Reading mutations in a minibinder against a KTSC domain protein

The target was a KTSC domain-containing protein from Gammaproteobacteria, possibly just one domain of it.

Target sequence: MTEWVSVSSTAICRIGYDAESMRMYIDFKDSDPVYTFCRVPENVFREFISARSVGRYYHQYIKDRYDC

Its binding site combined loops bearing Thr10 and Asp30, strands bearing Phe28 and Tyr35, and a helical stretch from Val54 to Asp64. The helical, 93-residue binder faced it mainly with helices 3 and 4.

Starting binder: MVTRRQRRQIRQILRRVRPLMRTAEMKRVYRELVRRIARARTPAQAEREFLGFLTGMLEYLHDNAGDQAAENARIMRLLRQYFKQVKRVLAQP

This is the structural model for those sequences.
């Protein structure tokens, strides 16, 4: 079951997380297909959706780390 | 794999992005994009590099607008348009 969270960001619409598979999905405003990330710990998802700047968090902690 | 034609077309798009990079920070991020996208082997990798650049640049321009809000908004719109062009180039077989 995937939990989706809408976020306030210039670049990201919403972030989805499936705890059973540890998969995370990012729905970018400028791209139609969601991007899939693998082996994402749940605490990383929780930090991401709660970040002061979701876009900056993506750049610093997500972008190159969880490629499937 | 990214073809020679696609690389040439992406380089042309990057030349149009370059003059929009007004601050030292923007120029630094732009140079990193150029390096990373040149090393991308697949269209998906190249797209991810530009999307990452776009995501960071939109945040930077939004957060650092001050009295430059109209100019920053214009640059943001152009960067979104250039990403659409990059996606079109990468969608070609």
């Amino acid at each position: 079951m995937t939990e989706w969270v809408s976020v306030s960001s210039t670049a990201i619409c919403r972030i989805g997380y499936d705890a059973e598979s540890m998969r995370m999905y990012i729905d970018f405003k400028d791209s139609d297909p969601v991007y899939t990330f693998c082996r994402v710990p749940e605490n990383v998802f929780r930090e991401f959706i709660s970040a002061r700047s979701v876009g900056r968090y993506y750049h610093q902690y997500i972008k190159d780390r969880y490629d499937c | 794999m990214v073809t020679r034609r696609q690389r040439r077309q992406i380089r042309q798009i990057l030349r149009r992005v370059r003059p929009l990079m007004r601050t030292a920070e923007m120029k630094r991020v732009y140079r990193e994009l150029v390096r990373r996208i040149a090393r991308a082997r697949t269209p998906a990798q190249a797209e991810r590099e530009f999307l990452g650049f776009l995501t960071g640049m939109l945040e930077y321009l939004h957060d650092n607008a001050g009295d430059q809000a109209a100019e920053n908004a214009r640059i943001m719109r152009l960067l979104r348009q250039y990403f659409k062009q990059v996606k079109r180039v990468l969608a070609q077989p």

Every structure and binding effect described here was computed, not measured. Each mutation was made in the binder, on the best design so far, called the incumbent.

Mutant 1. R80L was predicted to fall far behind the incumbent. In helix 4, the binder's Arg80 had formed a salt bridge with target Asp30 and a hydrogen bond to the backbone of target Thr10. Leucine could supply neither, which probably explained why the mutant found no reliable docking position.

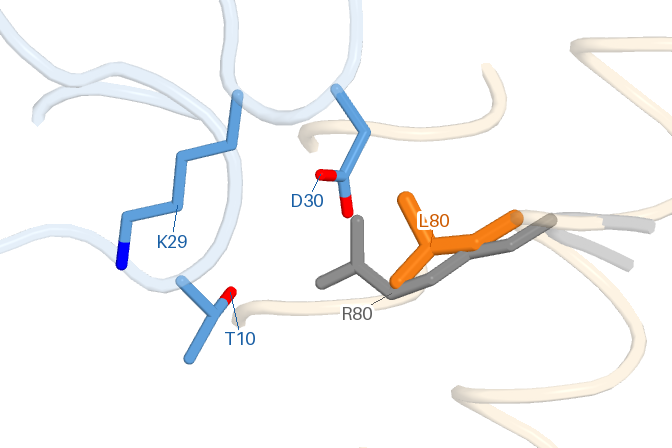
R80L near target Thr10, Lys29 and Asp30, with the old side chain gray, the new one orange and target residues blue. The close-ups each come from a single predicted structure, whose polar contacts are dashed; the discussion ignores those that don't recur across predictions.

Mutant 2. L58P yielded a binder expected to grip far less firmly, with no dependable placement. The binder's Leu58 had only grazed target Thr10, Ala11 and Asp30, so the likelier cause was proline, which lacks a backbone NH, distorting helix 3.

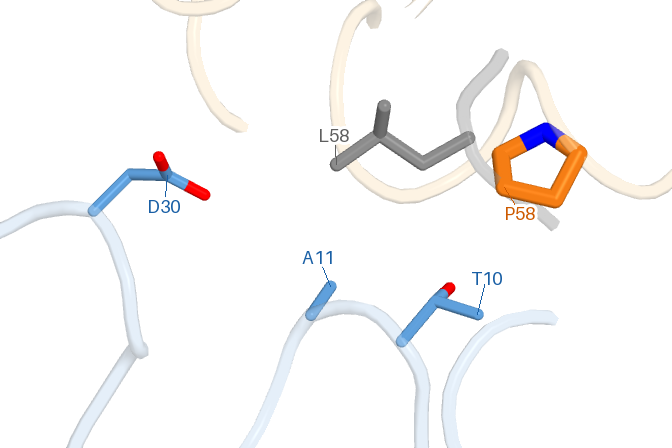
L58P, laid onto the earlier design's pose, beside target Thr10, Ala11 and Asp30.

Mutant 3. The E47F mutant was, by prediction, much the weaker binder. Glu47, in binder helix 3, had hydrogen-bonded to target Tyr35. Phenylalanine's ring could not replace that bond, and no convincing complex emerged, though the lost bond alone hardly explained so large a drop.

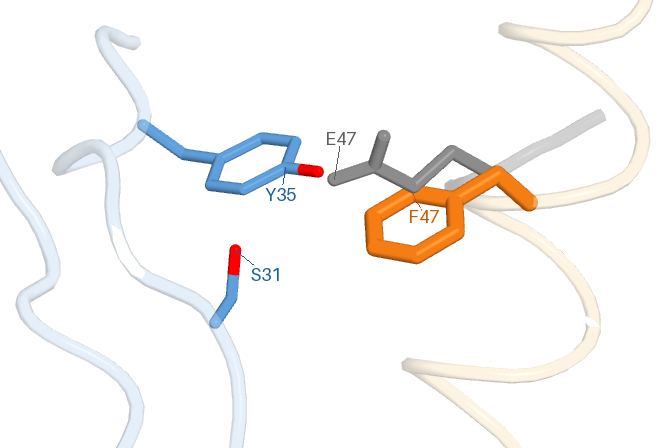
E47F beside target Ser31 and Tyr35.

Mutant 4. E59N was modelled to associate less readily than the incumbent. Glu59, in binder helix 3, had rested on target Gly55, whereas asparagine hydrogen-bonded to target Arg23 and Tyr25 in a different binding arrangement. The negative charge may have helped keep the binder at its original site.

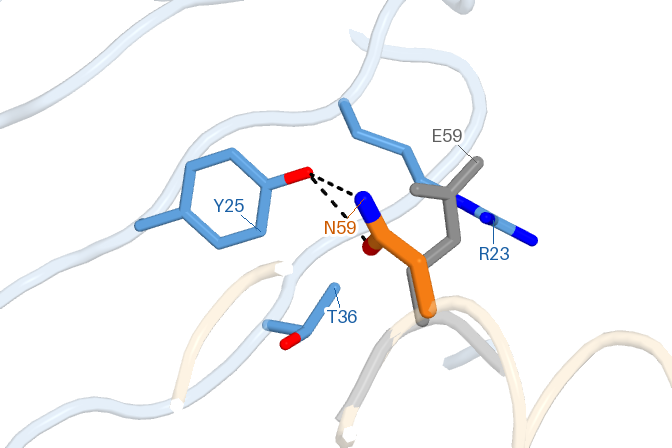
E59N near target Arg23, Tyr25 and Thr36, with the old binder laid onto the new pose.

Mutant 5. F83Y came out far behind the incumbent in the predictions. Phe83, in binder helix 4, had packed against target Asp30, but with tyrosine the docking became uncertain. The added hydroxyl perhaps lacked room or a bonding partner.

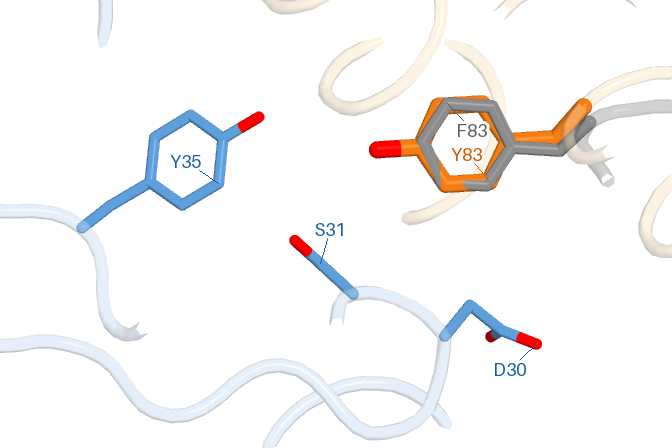
F83Y beside target Asp30, Ser31 and Tyr35.

Mutant 6. G56F gave a firmer predicted grip and became the incumbent. Gly56, in binder helix 3, had made no lasting contact, whereas phenylalanine lay against target His59. The backbone of binder Leu58 also gained a hydrogen bond to target Thr10. The ring probably filled unused space, and replacing flexible glycine may have steadied the helix.

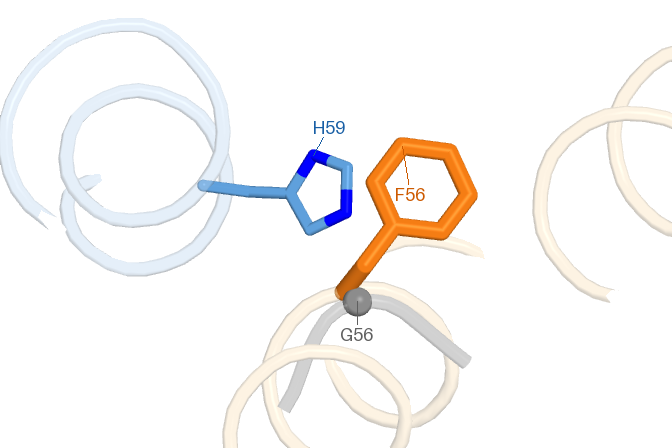
G56F beside target His59.

Mutant 7. R36I, built on G56F, was computed to bind about as strongly and was not kept. Arg36, in binder helix 2, had formed a salt bridge with target Asp64 while sitting near the similarly charged target Lys63. Isoleucine made no consistent contact, so losing an attraction and a repulsion together may have balanced out.

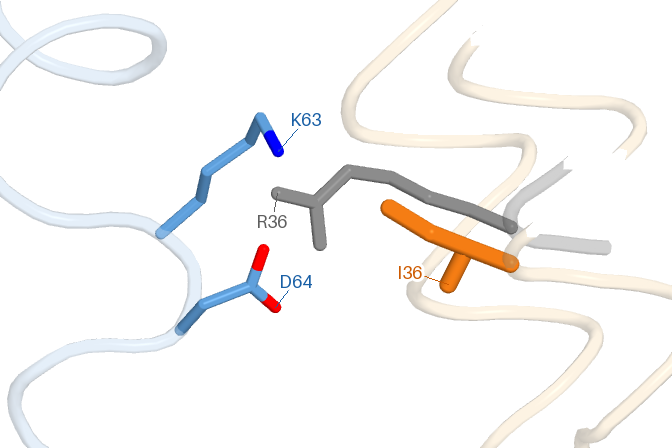
R36I beside target Lys63 and Asp64.

Mutant 8. T55I was predicted to associate far less readily. In binder helix 3, isoleucine touched the same target residues as threonine had: Ala11, Phe28, Gly55 and Tyr58. However, binder Glu59 lost the hydrogen bonds it made to target Thr10 in the incumbent. The larger side chain plausibly nudged the helix out of position.

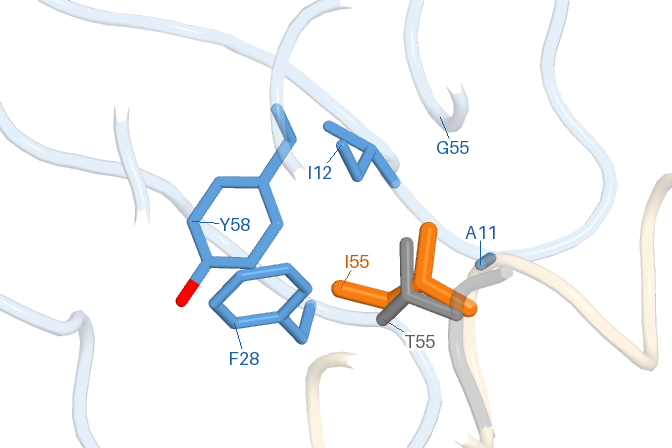
T55I among target Ala11, Ile12, Phe28, Gly55 and Tyr58.

Mutant 9. R80Y was expected to trail the incumbent badly and had no trustworthy bound position. Tyrosine could donate a hydrogen bond but could not reproduce arginine's salt bridge to target Asp30. Together with R80L, this suggested a need for a long, positively charged side chain.

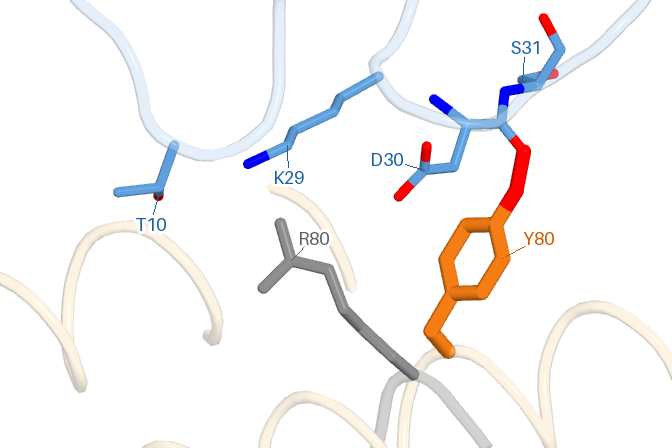
R80Y near target Thr10, Lys29, Asp30 and Ser31.

Mutant 10. E59M produced a far looser predicted grip. In the incumbent, binder Glu59 hydrogen-bonded to target Ser9, Thr10 and Ser53. Methionine, similar in length but nonpolar, probably could not satisfy those hydroxyl groups, and the mutant never docked convincingly.

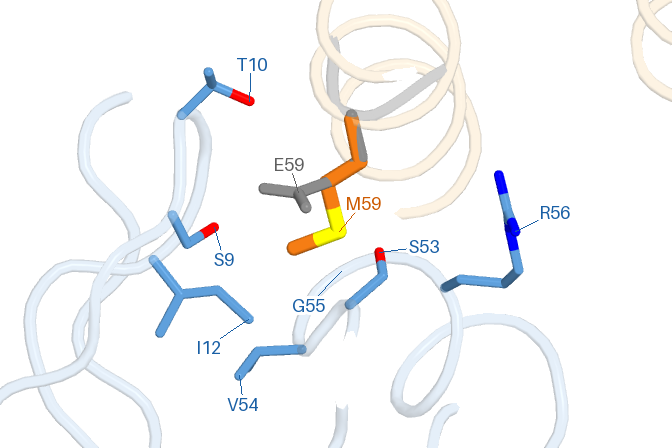
E59M, laid onto the earlier design's pose, near target Ser9, Thr10, Ser53 and Gly55.

Mutant 11. The E59D mutant was the stronger binder by prediction and became the incumbent, retaining G56F. Aspartate kept the hydrogen bonds to target Ser9 and Thr10, trading the one to Ser53 for one to the Gly55 backbone. Binder Glu25 gained a salt bridge with target Arg56, and binder Thr55 reached target Ile12. Considered alongside asparagine and methionine, this suggested that the site preferred a carboxylate, with the shorter one fitting better.

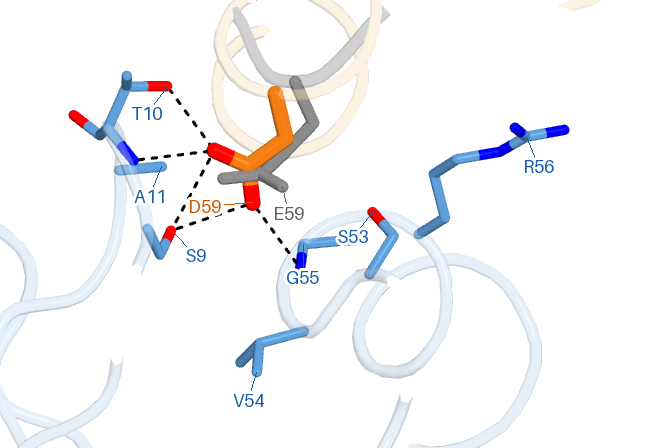
E59D near target Ser9, Thr10, Ser53 and Gly55.

Mutant 12. T55M was modelled to associate much less readily, without a well-defined complex. Binder Thr55 had nestled among target Ala11, Ile12, Phe28, Gly55 and Tyr58. Like isoleucine, methionine was probably too large for this snug space, and both also lacked threonine's hydroxyl.

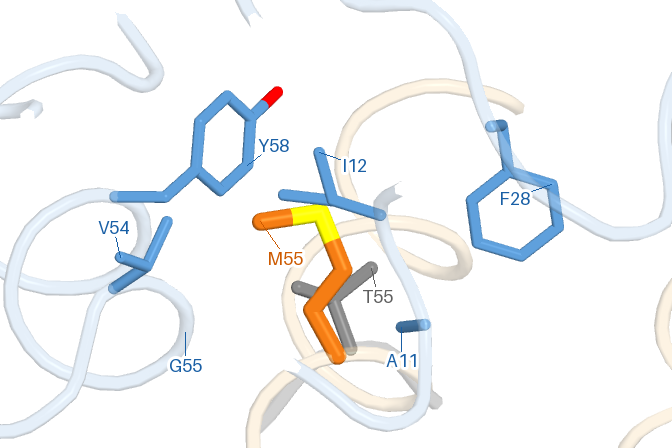
T55M among target Ala11, Ile12, Phe28, Gly55 and Tyr58.

Mutant 13. M76F landed far below the incumbent in the calculations. Met76, in binder helix 4, had leaned on target Thr10, while phenylalanine held no stable contact. A rigid ring perhaps could not adapt to the loop as flexible methionine did.

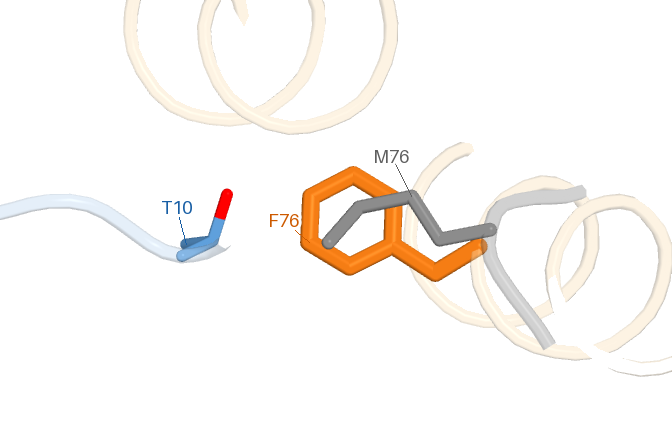
M76F beside target Thr10.

Mutant 14. F83H yielded a binder predicted to hold on less firmly. Histidine still packed against target Asp30, so the contacts did not explain the decline. Since tyrosine had also fared poorly, a wholly nonpolar ring seemed preferable here.

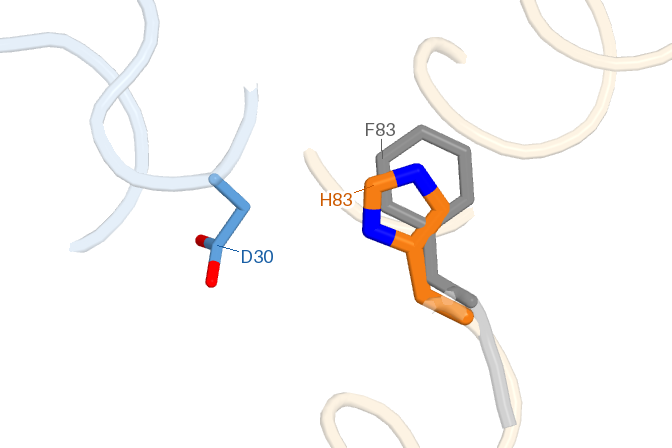
F83H beside target Asp30.

Mutant 15. G52D was the stronger binder in the model and became the incumbent, retaining G56F and E59D. Gly52, in binder helix 3, had scarcely reached the target. Aspartate hydrogen-bonded to target Tyr58 and packed against it and Lys63, whose positive charge probably suited the acid. Binder Arg48 gained contacts with target Phe37 and Tyr58, although binder Thr55 lost touch with target Gly55.

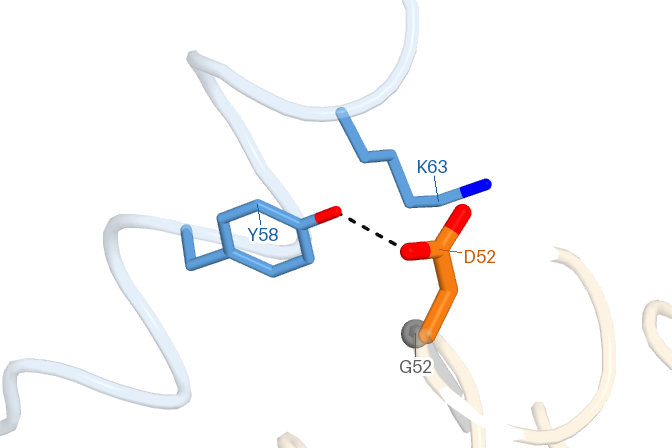
G52D beside target Tyr58 and Lys63.

Mutant 16. F56H was expected to associate less readily than the incumbent. Binder Phe56 had covered target Arg56 and His59. Histidine touched only His59, and binder Glu25 lost its salt bridge to Arg56. The larger, nonpolar ring may have helped hold that arginine in place.

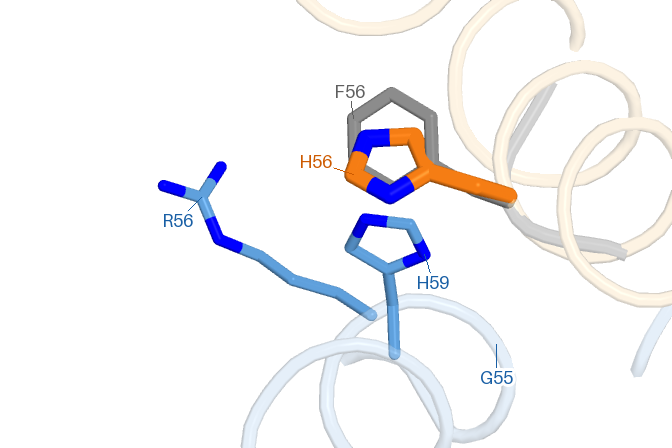
F56H near target Gly55, Arg56 and His59.

Mutant 17. L58F was predicted to finish far behind the incumbent. Phenylalanine preserved the backbone hydrogen bond to target Thr10 and the packing on Ala11, and added packing on Thr10. Yet binder Leu54 parted from target Asp30, and binder Met76 from target Thr10. The bulkier ring apparently made its contact at its neighbours' expense.

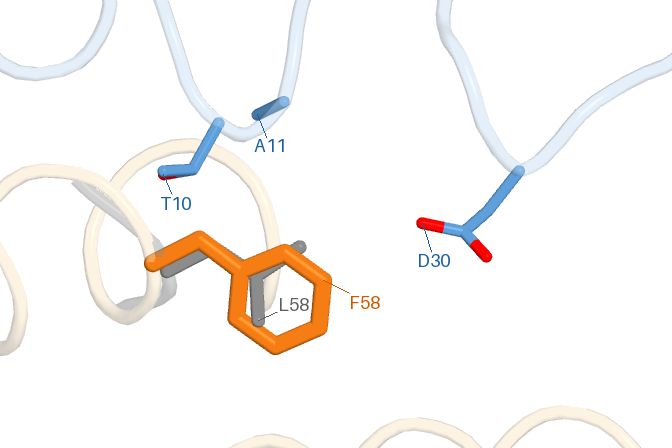
L58F near target Thr10, Ala11 and Asp30.

The best design overall was mutant 15, carrying G52D, G56F and E59D. It was predicted to bind far better than the starting design, with a confidently modelled interface.

Final binder: MVTRRQRRQIRQILRRVRPLMRTAEMKRVYRELVRRIARARTPAQAEREFLDFLTFMLDYLHDNAGDQAAENARIMRLLRQYFKQVKRVLAQP

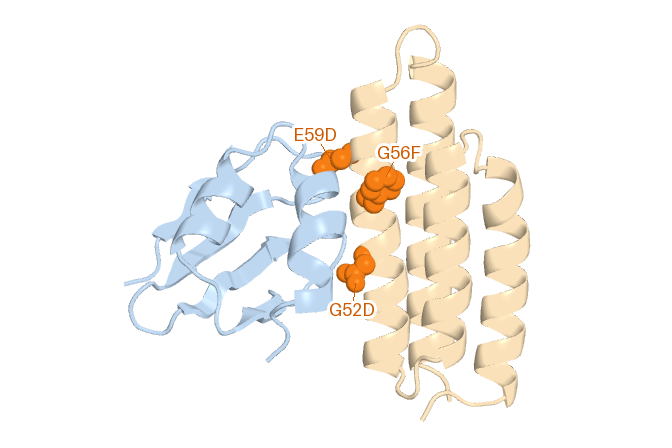
The final complex, with the target pale blue, the binder pale orange and side chains differing from the start as orange spheres.

Against this target, the predictions favored a binder that gave each loop a suitable polar partner: a short carboxylate at binder position 59 for target Ser9 and Thr10, and arginine at 80 to link target Thr10 and Asp30. Along the target's helical stretch, they favored replacing the binder's glycines with aspartate at 52, facing Tyr58 and Lys63, and phenylalanine at 56, covering Arg56 and His59.

Around these, the binder's preferred packing residues were a small threonine at 55, leucine at 58, flexible methionine at 76 and nonpolar phenylalanine at 83. Binder Arg48, Leu51, Leu54, His62 and Lys87 also contacted the target but went untested, while Arg36 appeared dispensable. The predictions argued against extra bulk at 55, 58 or 76, proline within helix 3, polar rings at 56 or 83, phenylalanine at 47, and neutral replacements at 59 or 80.